The target was the HTH merR-type domain-containing protein from bacterium SM23_31.

Target sequence: MENISTDKRKEPIFPIGVAAKMVGVSPSTLRMYETEGLLIPYKTTTKMRLFTEEDLDWIRYIRSLIKKDKLSVEGIRRILSLIPCWKIRNCTPEARKSCAANSANLSPCWTVKNAPEQCGETECRLCSVYRYARQAFDTKKMLADYTNY

Starting minibinder sequence: SSSEYLKNIDKDEVYSTLDKMEAILNSPVLDEEEWEELLDYIDNLQYIVGDLLPTEEMLKIFEIFRDENISEEDFIKYARKFVKLVRKVINQ

Structure prediction before any mutation:
């Protein structure tokens, strides 16, 4: 990445109403994506949701998975739950075994409250696991990346 | 009165949302649930009628809404301005 410190595509600037119009959905749909664990918007100190351009691209991709690939929201969430967070975060076997996310078979780790401190993640929206979300839909590549293949 | 553009908006939903917002904004203290509802109402109205609102005034209000240093008092002040702006536009 050439612009490490000032990537405007990562700037949270779009309120949910603007973001919804830009991607062709309602604000309720975006709130539902958040509730179902597909999306983590930035929240200001007053809890207003703001979206980045990267968020909009991810939402558009979710929309294509639903419309073109005929996945349900639950189907998308289940594929996200397959992301091998312990390999991405290089968890020890002990940390993994004690982590509530390890037994959460229907949801990705960023939806699991009380994730163990050994994960060390203070903000899941910026975590390498969440940032892998789009790549999880190239399932054979995900397996190749995280197996001896 | 009403234009063809305004006939495609669910005005009953807008008026209902505005009434609920005003009830919250007239409360002397907002709890966490009321605060979250207020934010959802702002977002929903911006989505429904944002294109009808005066561009410069809307931009000023939303710059305030996303300011990380805004006090709750100033947020509420500008939420009231937003309600007045939407009522003015919808009542034409």
């Amino acid at each position: 990445m050439e612009n490490i410190s000032t990537d405007k595509r990562k700037e949270p600037i779009f309120p949910i109403g603007v973001a919804a119009k830009m991607v062709g959905v309602s604000p309720s749909t975006l709130r539902m994506y958040e509730t179902e664990g597909l999306l983590i918007p930035y929240k200001t100190t007053t809890k207003m949701r703001l979206f980045t351009e990267e968020d909009l691209d991810w939402i558009r991709y979710i929309r294509s998975l639903i419309k073109k690939d005929k996945l349900s929201v639950e189907g998308i969430r289940r594929i996200l739950s397959l992301i091998p967070c312990w390999k991405i975060r290089n968890c020890t076997p002990e940390a993994r075994k004690s982590c509530a996310a390890n037994s959460a078979n229907l949801s990705p780790c960023w939806t699991v409250k009380n994730a163990p401190e050994q994960c060390g993640e203070t903000e899941c929206r910026l975590c390498s696991v969440y940032r892998y979300a789009r790549q999880a839909f190239d399932t054979k590549k995900m397996l190749a990346d995280y197996t001896n293949y | 009165s009403s234009s063809e553009y305004l006939k495609n908006i669910d005005k009953d939903e807008v008026y209902s949302t505005l009434d609920k917002m005003e009830a919250i904004l007239n409360s002397p203290v907002l709890d966490e649930e009321e605060w979250e509802e207020l934010l959802d109402y702002i977002d929903n109205l911006q989505y429904i009628v944002g294109d009808l609102l005066p561009t410069e005034e809307m931009l000023k209000i939303f710059e305030i809404f996303r300011d990380e240093n805004i006090s709750e008092e100033d947020f509420i002040k500008y939420a009231r301005k937003f309600v007045k702006l939407v009522r003015k536009v919808i009542n034409q």

All structures and binding outcomes described here were predicted computationally rather than measured.

The first variant was D40->W + Q46->N. In the binder's third helix, D40 formed salt bridges with target R31 and R49, while Q46 lay against target G17 and hydrogen-bonded to the backbone of target V18. Predicted binding was reduced, and the starting design remained the baseline. W40 found no steady partner, N46 rested on target I16, and the binder shifted. Its D43 now paired with target R49, but its W35 lost hold of target T46. Removing an acid beside the arginines may have been costly, although neither replacement was tested alone.

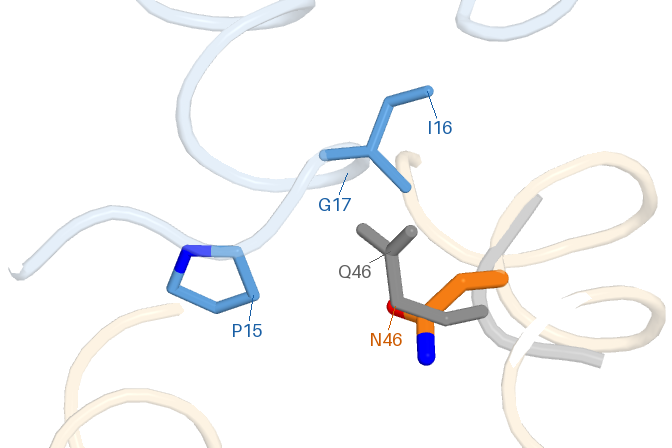
Q46->N near target P15, I16 and G17, with the old binder laid onto the new pose (old side chain gray, new orange, target residues blue). The close-ups each come from a single predicted structure, whose polar contacts are dashed; some don't hold up in repeat predictions, and the text doesn't count them.

In Y47->F + E68->R, both replaced residues had made extensive contacts. Binder Y47, in helix 3, lay across target G17, A20, K21 and V25 to P27, hydrogen-bonding to the V25 backbone. Binder E68, in a loop, packed against target Y42 and T44 and hydrogen-bonded to Y42 and T45. This variant was a far poorer predicted binder. F47, lacking the hydroxyl, lost V25, while R68 kept backbone bonding to T45 but lost T44 and the bond to Y42. Either loss could have contributed.

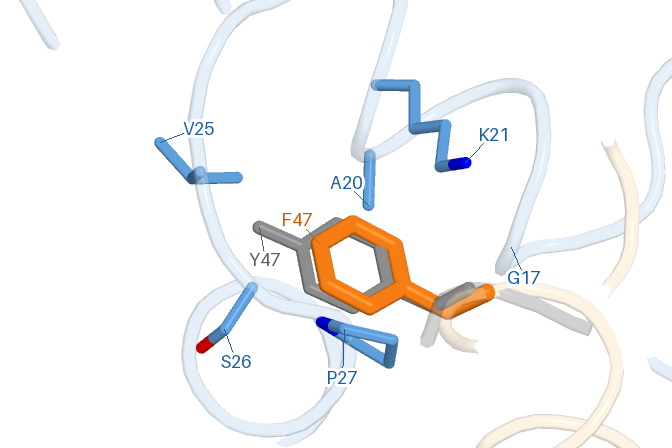
Y47->F among target G17, A20, K21, V25, S26 and P27.

F62->E replaced a ring in binder helix 4 that rested on target P15. Predicted binding was much weaker. E62 made no lasting contact, and binder Y47 and E68 each lost part of theirs. Aromatic rings pack well against proline, and a charged carboxylate was probably a poor substitute.

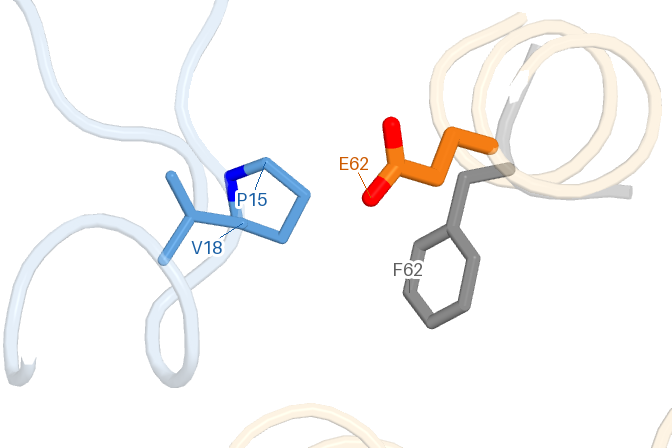
F62->E beside target P15 and V18.

Q46->K + Y47->F altered the neighbouring binder residues that hydrogen-bonded to the target backbone at V18 and V25, respectively. Predicted binding was greatly reduced. The complex could not be modelled reliably, so the new contacts were unknown. A lysine near target K21 and the missing hydroxyl were both possible causes.

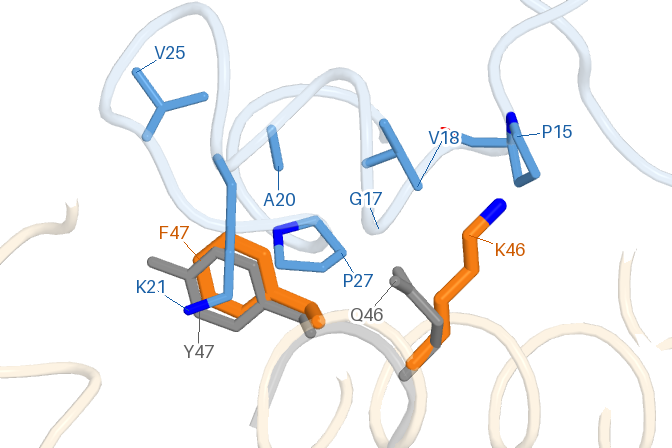
Q46->K + Y47->F laid onto the earlier design's pose, near target G17, V18, K21 and V25.

E63->A changed a residue in binder helix 4 that had no steady contact with the target. The variant was a better predicted binder and became the baseline. A63 made no steady contact either, so the interface did not explain the gain; alanine's preference for helices may have played a part.

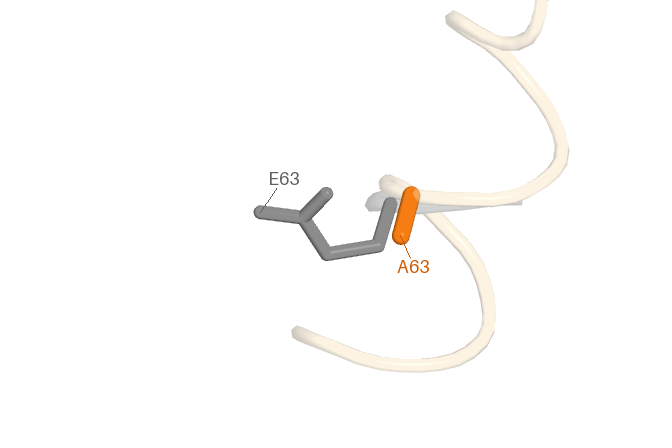
E63->A, with no target residue close enough to be drawn.

F62->L put an aliphatic side chain in place of the binder ring on target P15. Predicted binding fell far below that of the baseline. L62 did not hold the proline, although binder R66 now touched it. Since leucine and glutamate both lost this contact, the site seemed to need the reach or flat face of the ring, beyond hydrophobicity alone.

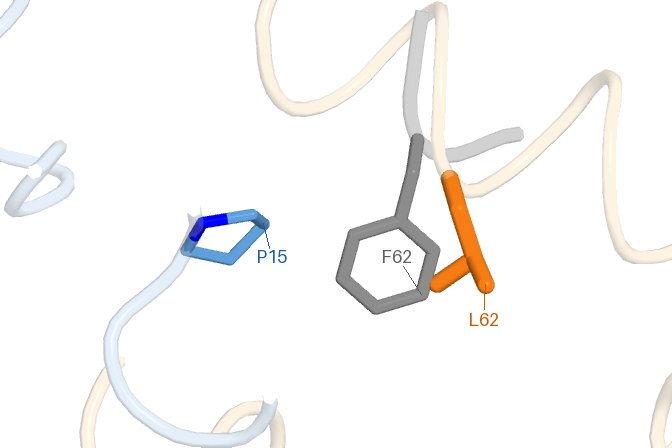
F62->L beside target P15.

E36->D + E68->I changed a helix 3 glutamate with no steady partner and the loop glutamate that engaged target Y42, T44 and T45. The result was a much poorer predicted binder. D36 formed a salt bridge with target K47, but binder E32 lost its own. I68 still touched Y42 and bonded to T45 through its backbone, yet had no polar side chain to offer. The lost hydrogen bonds were a plausible cause, though the two replacements were not separated.

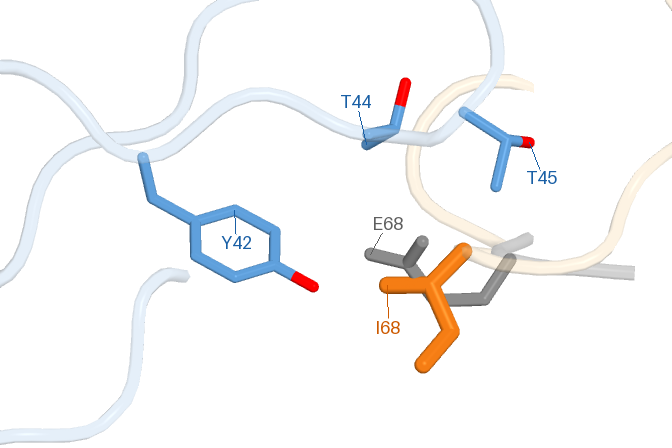
E68->I with target Y42, T44 and T45.

Binder N44, in helix 3, hydrogen-bonded to target R31, and N44->D exchanged its amide for an acid. Predicted binding improved, and the replacement joined A63 in the baseline. D44 formed a salt bridge with R31. With almost no change in shape, it added negative charge beside an arginine already paired with binder D40, which probably accounted for the gain.

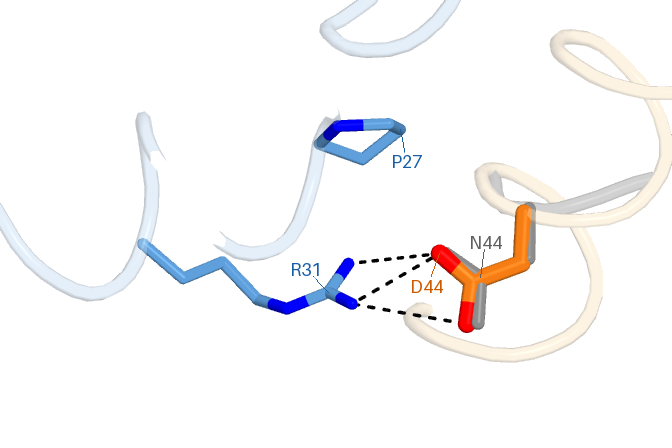
N44->D near target P27 and R31.

R66->V shortened a side chain in binder helix 4 that lay against target L50. Predicted binding was essentially unchanged, and the baseline kept arginine. V66 also reached L50, although binder F65 lost contact with target M48. A positive charge therefore appeared dispensable at this position.

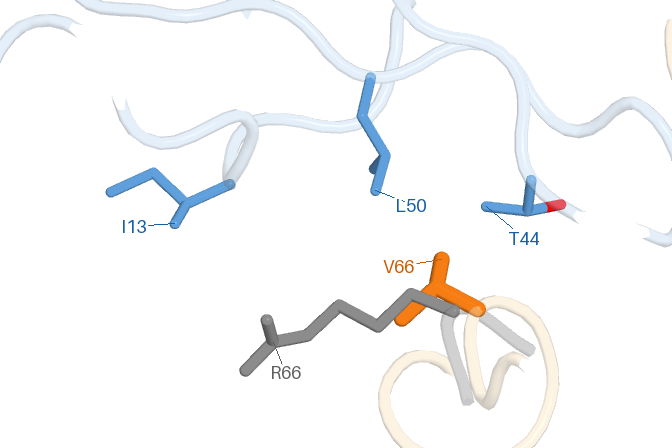
R66->V with target I13, T44 and L50.

D43->L placed a hydrophobic residue in binder helix 3, where aspartate had touched target I16. Predicted binding was far weaker. No dependable arrangement of the complex emerged, leaving the reason uncertain. Leucine might seem a natural partner for isoleucine, but it may have been too bulky, or the aspartate's charge may have mattered near target R31.

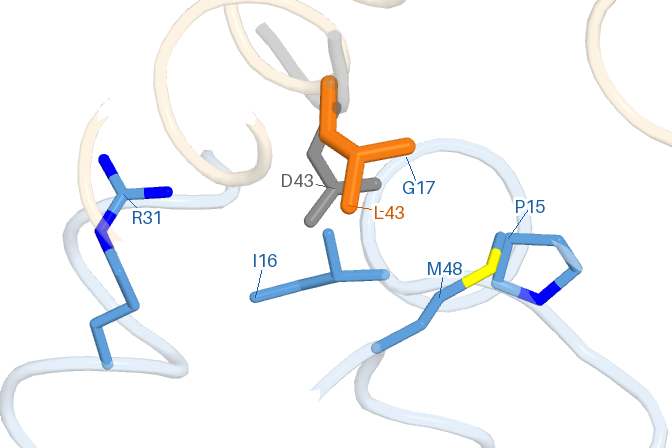
D43->L among target P15, I16, G17, R31 and M48.

With E68->F, an aromatic ring replaced the binder glutamate that contacted target T44 and hydrogen-bonded to target Y42 and T45. This sharply reduced predicted binding. Like isoleucine, F68 retained only the packing on Y42 and the bond from its own backbone to T45. As a single replacement, it suggested more directly that nonpolar contact could not stand in for the side-chain hydrogen bonds.

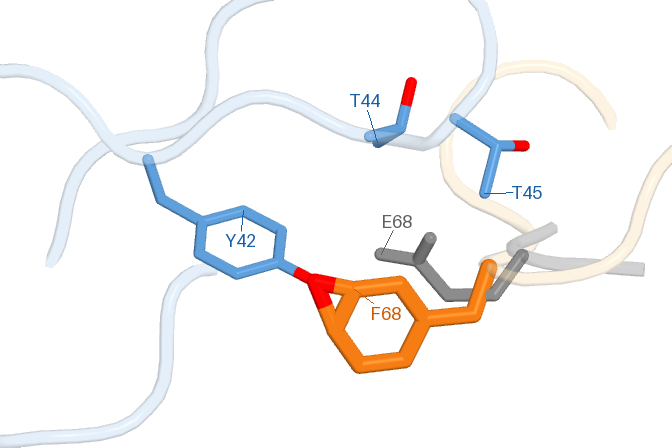
E68->F with target Y42, T44 and T45.

L39->Y + D51->N changed two residues of binder helix 3: L39 nestled against target K47 and M48, and D51 formed a salt bridge with target K21. The pair gave a far poorer predicted binder. Its placement on the target was too uncertain for contacts to be assigned. Crowding by the tyrosine, loss of the charge pair, or both could have been responsible.

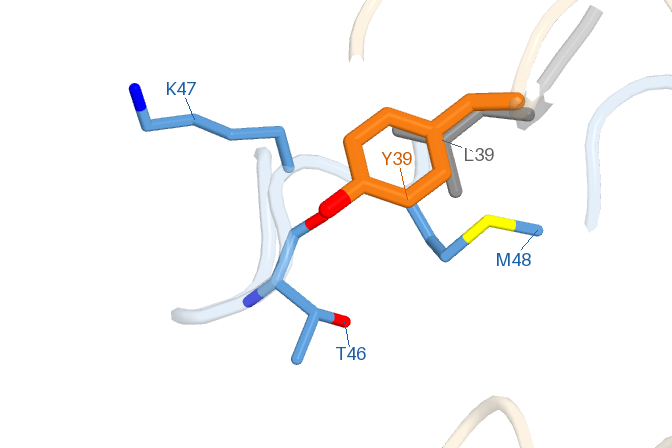
L39->Y near target T46, K47 and M48.

R66->K + I70->V combined two conservative replacements. Binder R66 rested on target L50, while I70, in a binder loop, only grazed target T46. Predicted binding was stronger, and both were carried into the baseline. K66 kept L50 and hydrogen-bonded to the backbone of target I13, as arginine had in the starting design; V70 remained at the margin of T46. The recovered bond may have helped, but a contribution from valine could not be excluded.

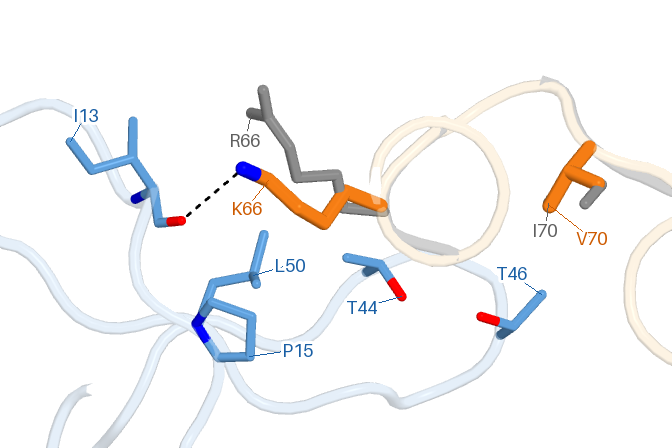
R66->K + I70->V with target I13, P15, T44, T46 and L50.

E68->Q removed the charge from the binder residue facing target Y42, T44 and T45. Predicted binding stayed about the same, and glutamate was retained. Q68 reproduced its packing and hydrogen bonds. Set beside the arginine, isoleucine and phenylalanine variants, this implied that shape and hydrogen bonding mattered more here than negative charge.

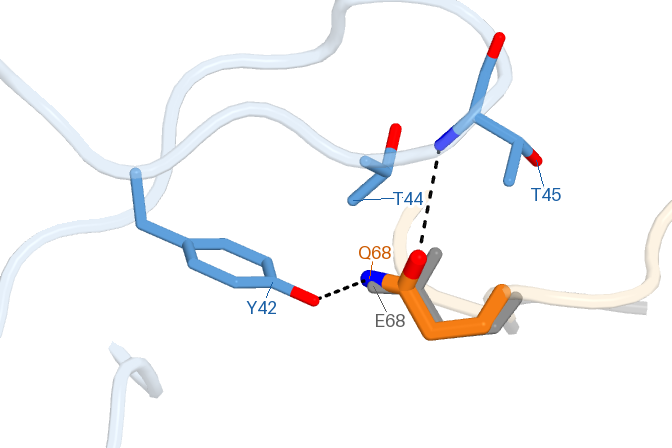
E68->Q with target Y42, T44 and T45.

L39->M substituted an unbranched side chain for the binder leucine against target K47 and M48. Predicted binding was much reduced. M39 touched the same residues, so the contacts offered no explanation. A need for leucine's compact, branched shape would fit both this result and the variant containing Y39.

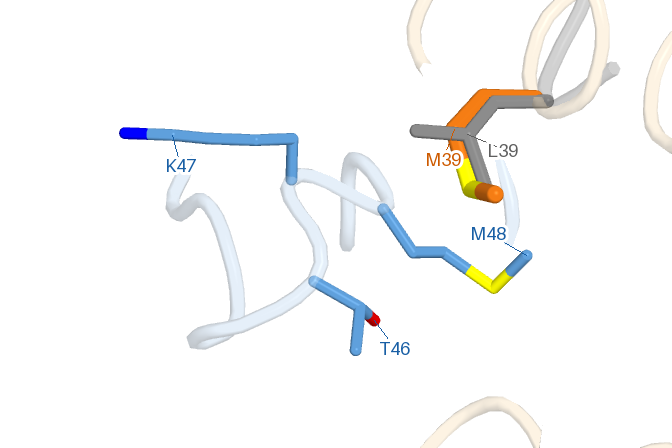
L39->M near target T46, K47 and M48.

The best design overall carried N44->D + E63->A + R66->K + I70->V. It was a far better predicted binder than the starting design, and its interface was modelled with confidence.

Final sequence: SSSEYLKNIDKDEVYSTLDKMEAILNSPVLDEEEWEELLDYIDDLQYIVGDLLPTEEMLKIFAIFKDENVSEEDFIKYARKFVKLVRKVINQ

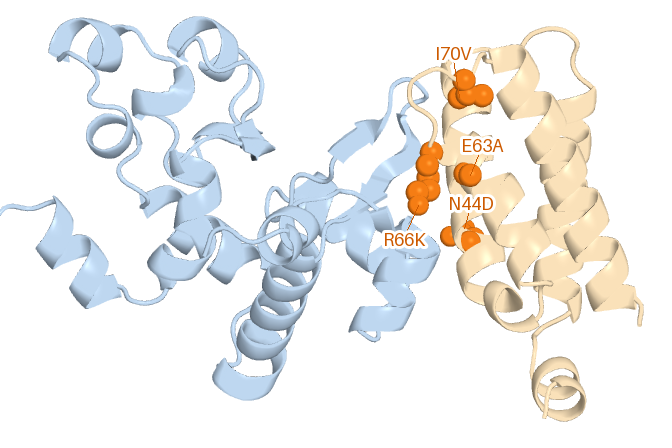
The final complex, with the target pale blue, the binder pale orange and side chains that differ from the start as orange spheres.

Taken together, the predictions favored a binder whose third helix presented acids to the target's basic residues: D40 and D44 to target R31, D40 also to target R49, and D51 to target K21. Of these, only D44 was tested alone. They also favored aspartate at binder position 43, leucine at 39 against target K47 and M48, and phenylalanine at 62 on target P15. Tyrosine appeared preferable at binder position 47, where its hydroxyl could reach the target backbone, although it was only replaced in combination.

Binder position 68 was best served by glutamate or glutamine, which hydrogen-bonded to target Y42 and T45. Binder position 66 was more tolerant, with lysine favored alongside V70, and alanine was preferred at 63 despite making no steady contact. The changes to avoid, by these predictions, were trading polar interface residues for hydrophobic ones and reshaping the side chains at 39 and 62, where even another hydrophobic residue greatly weakened predicted binding.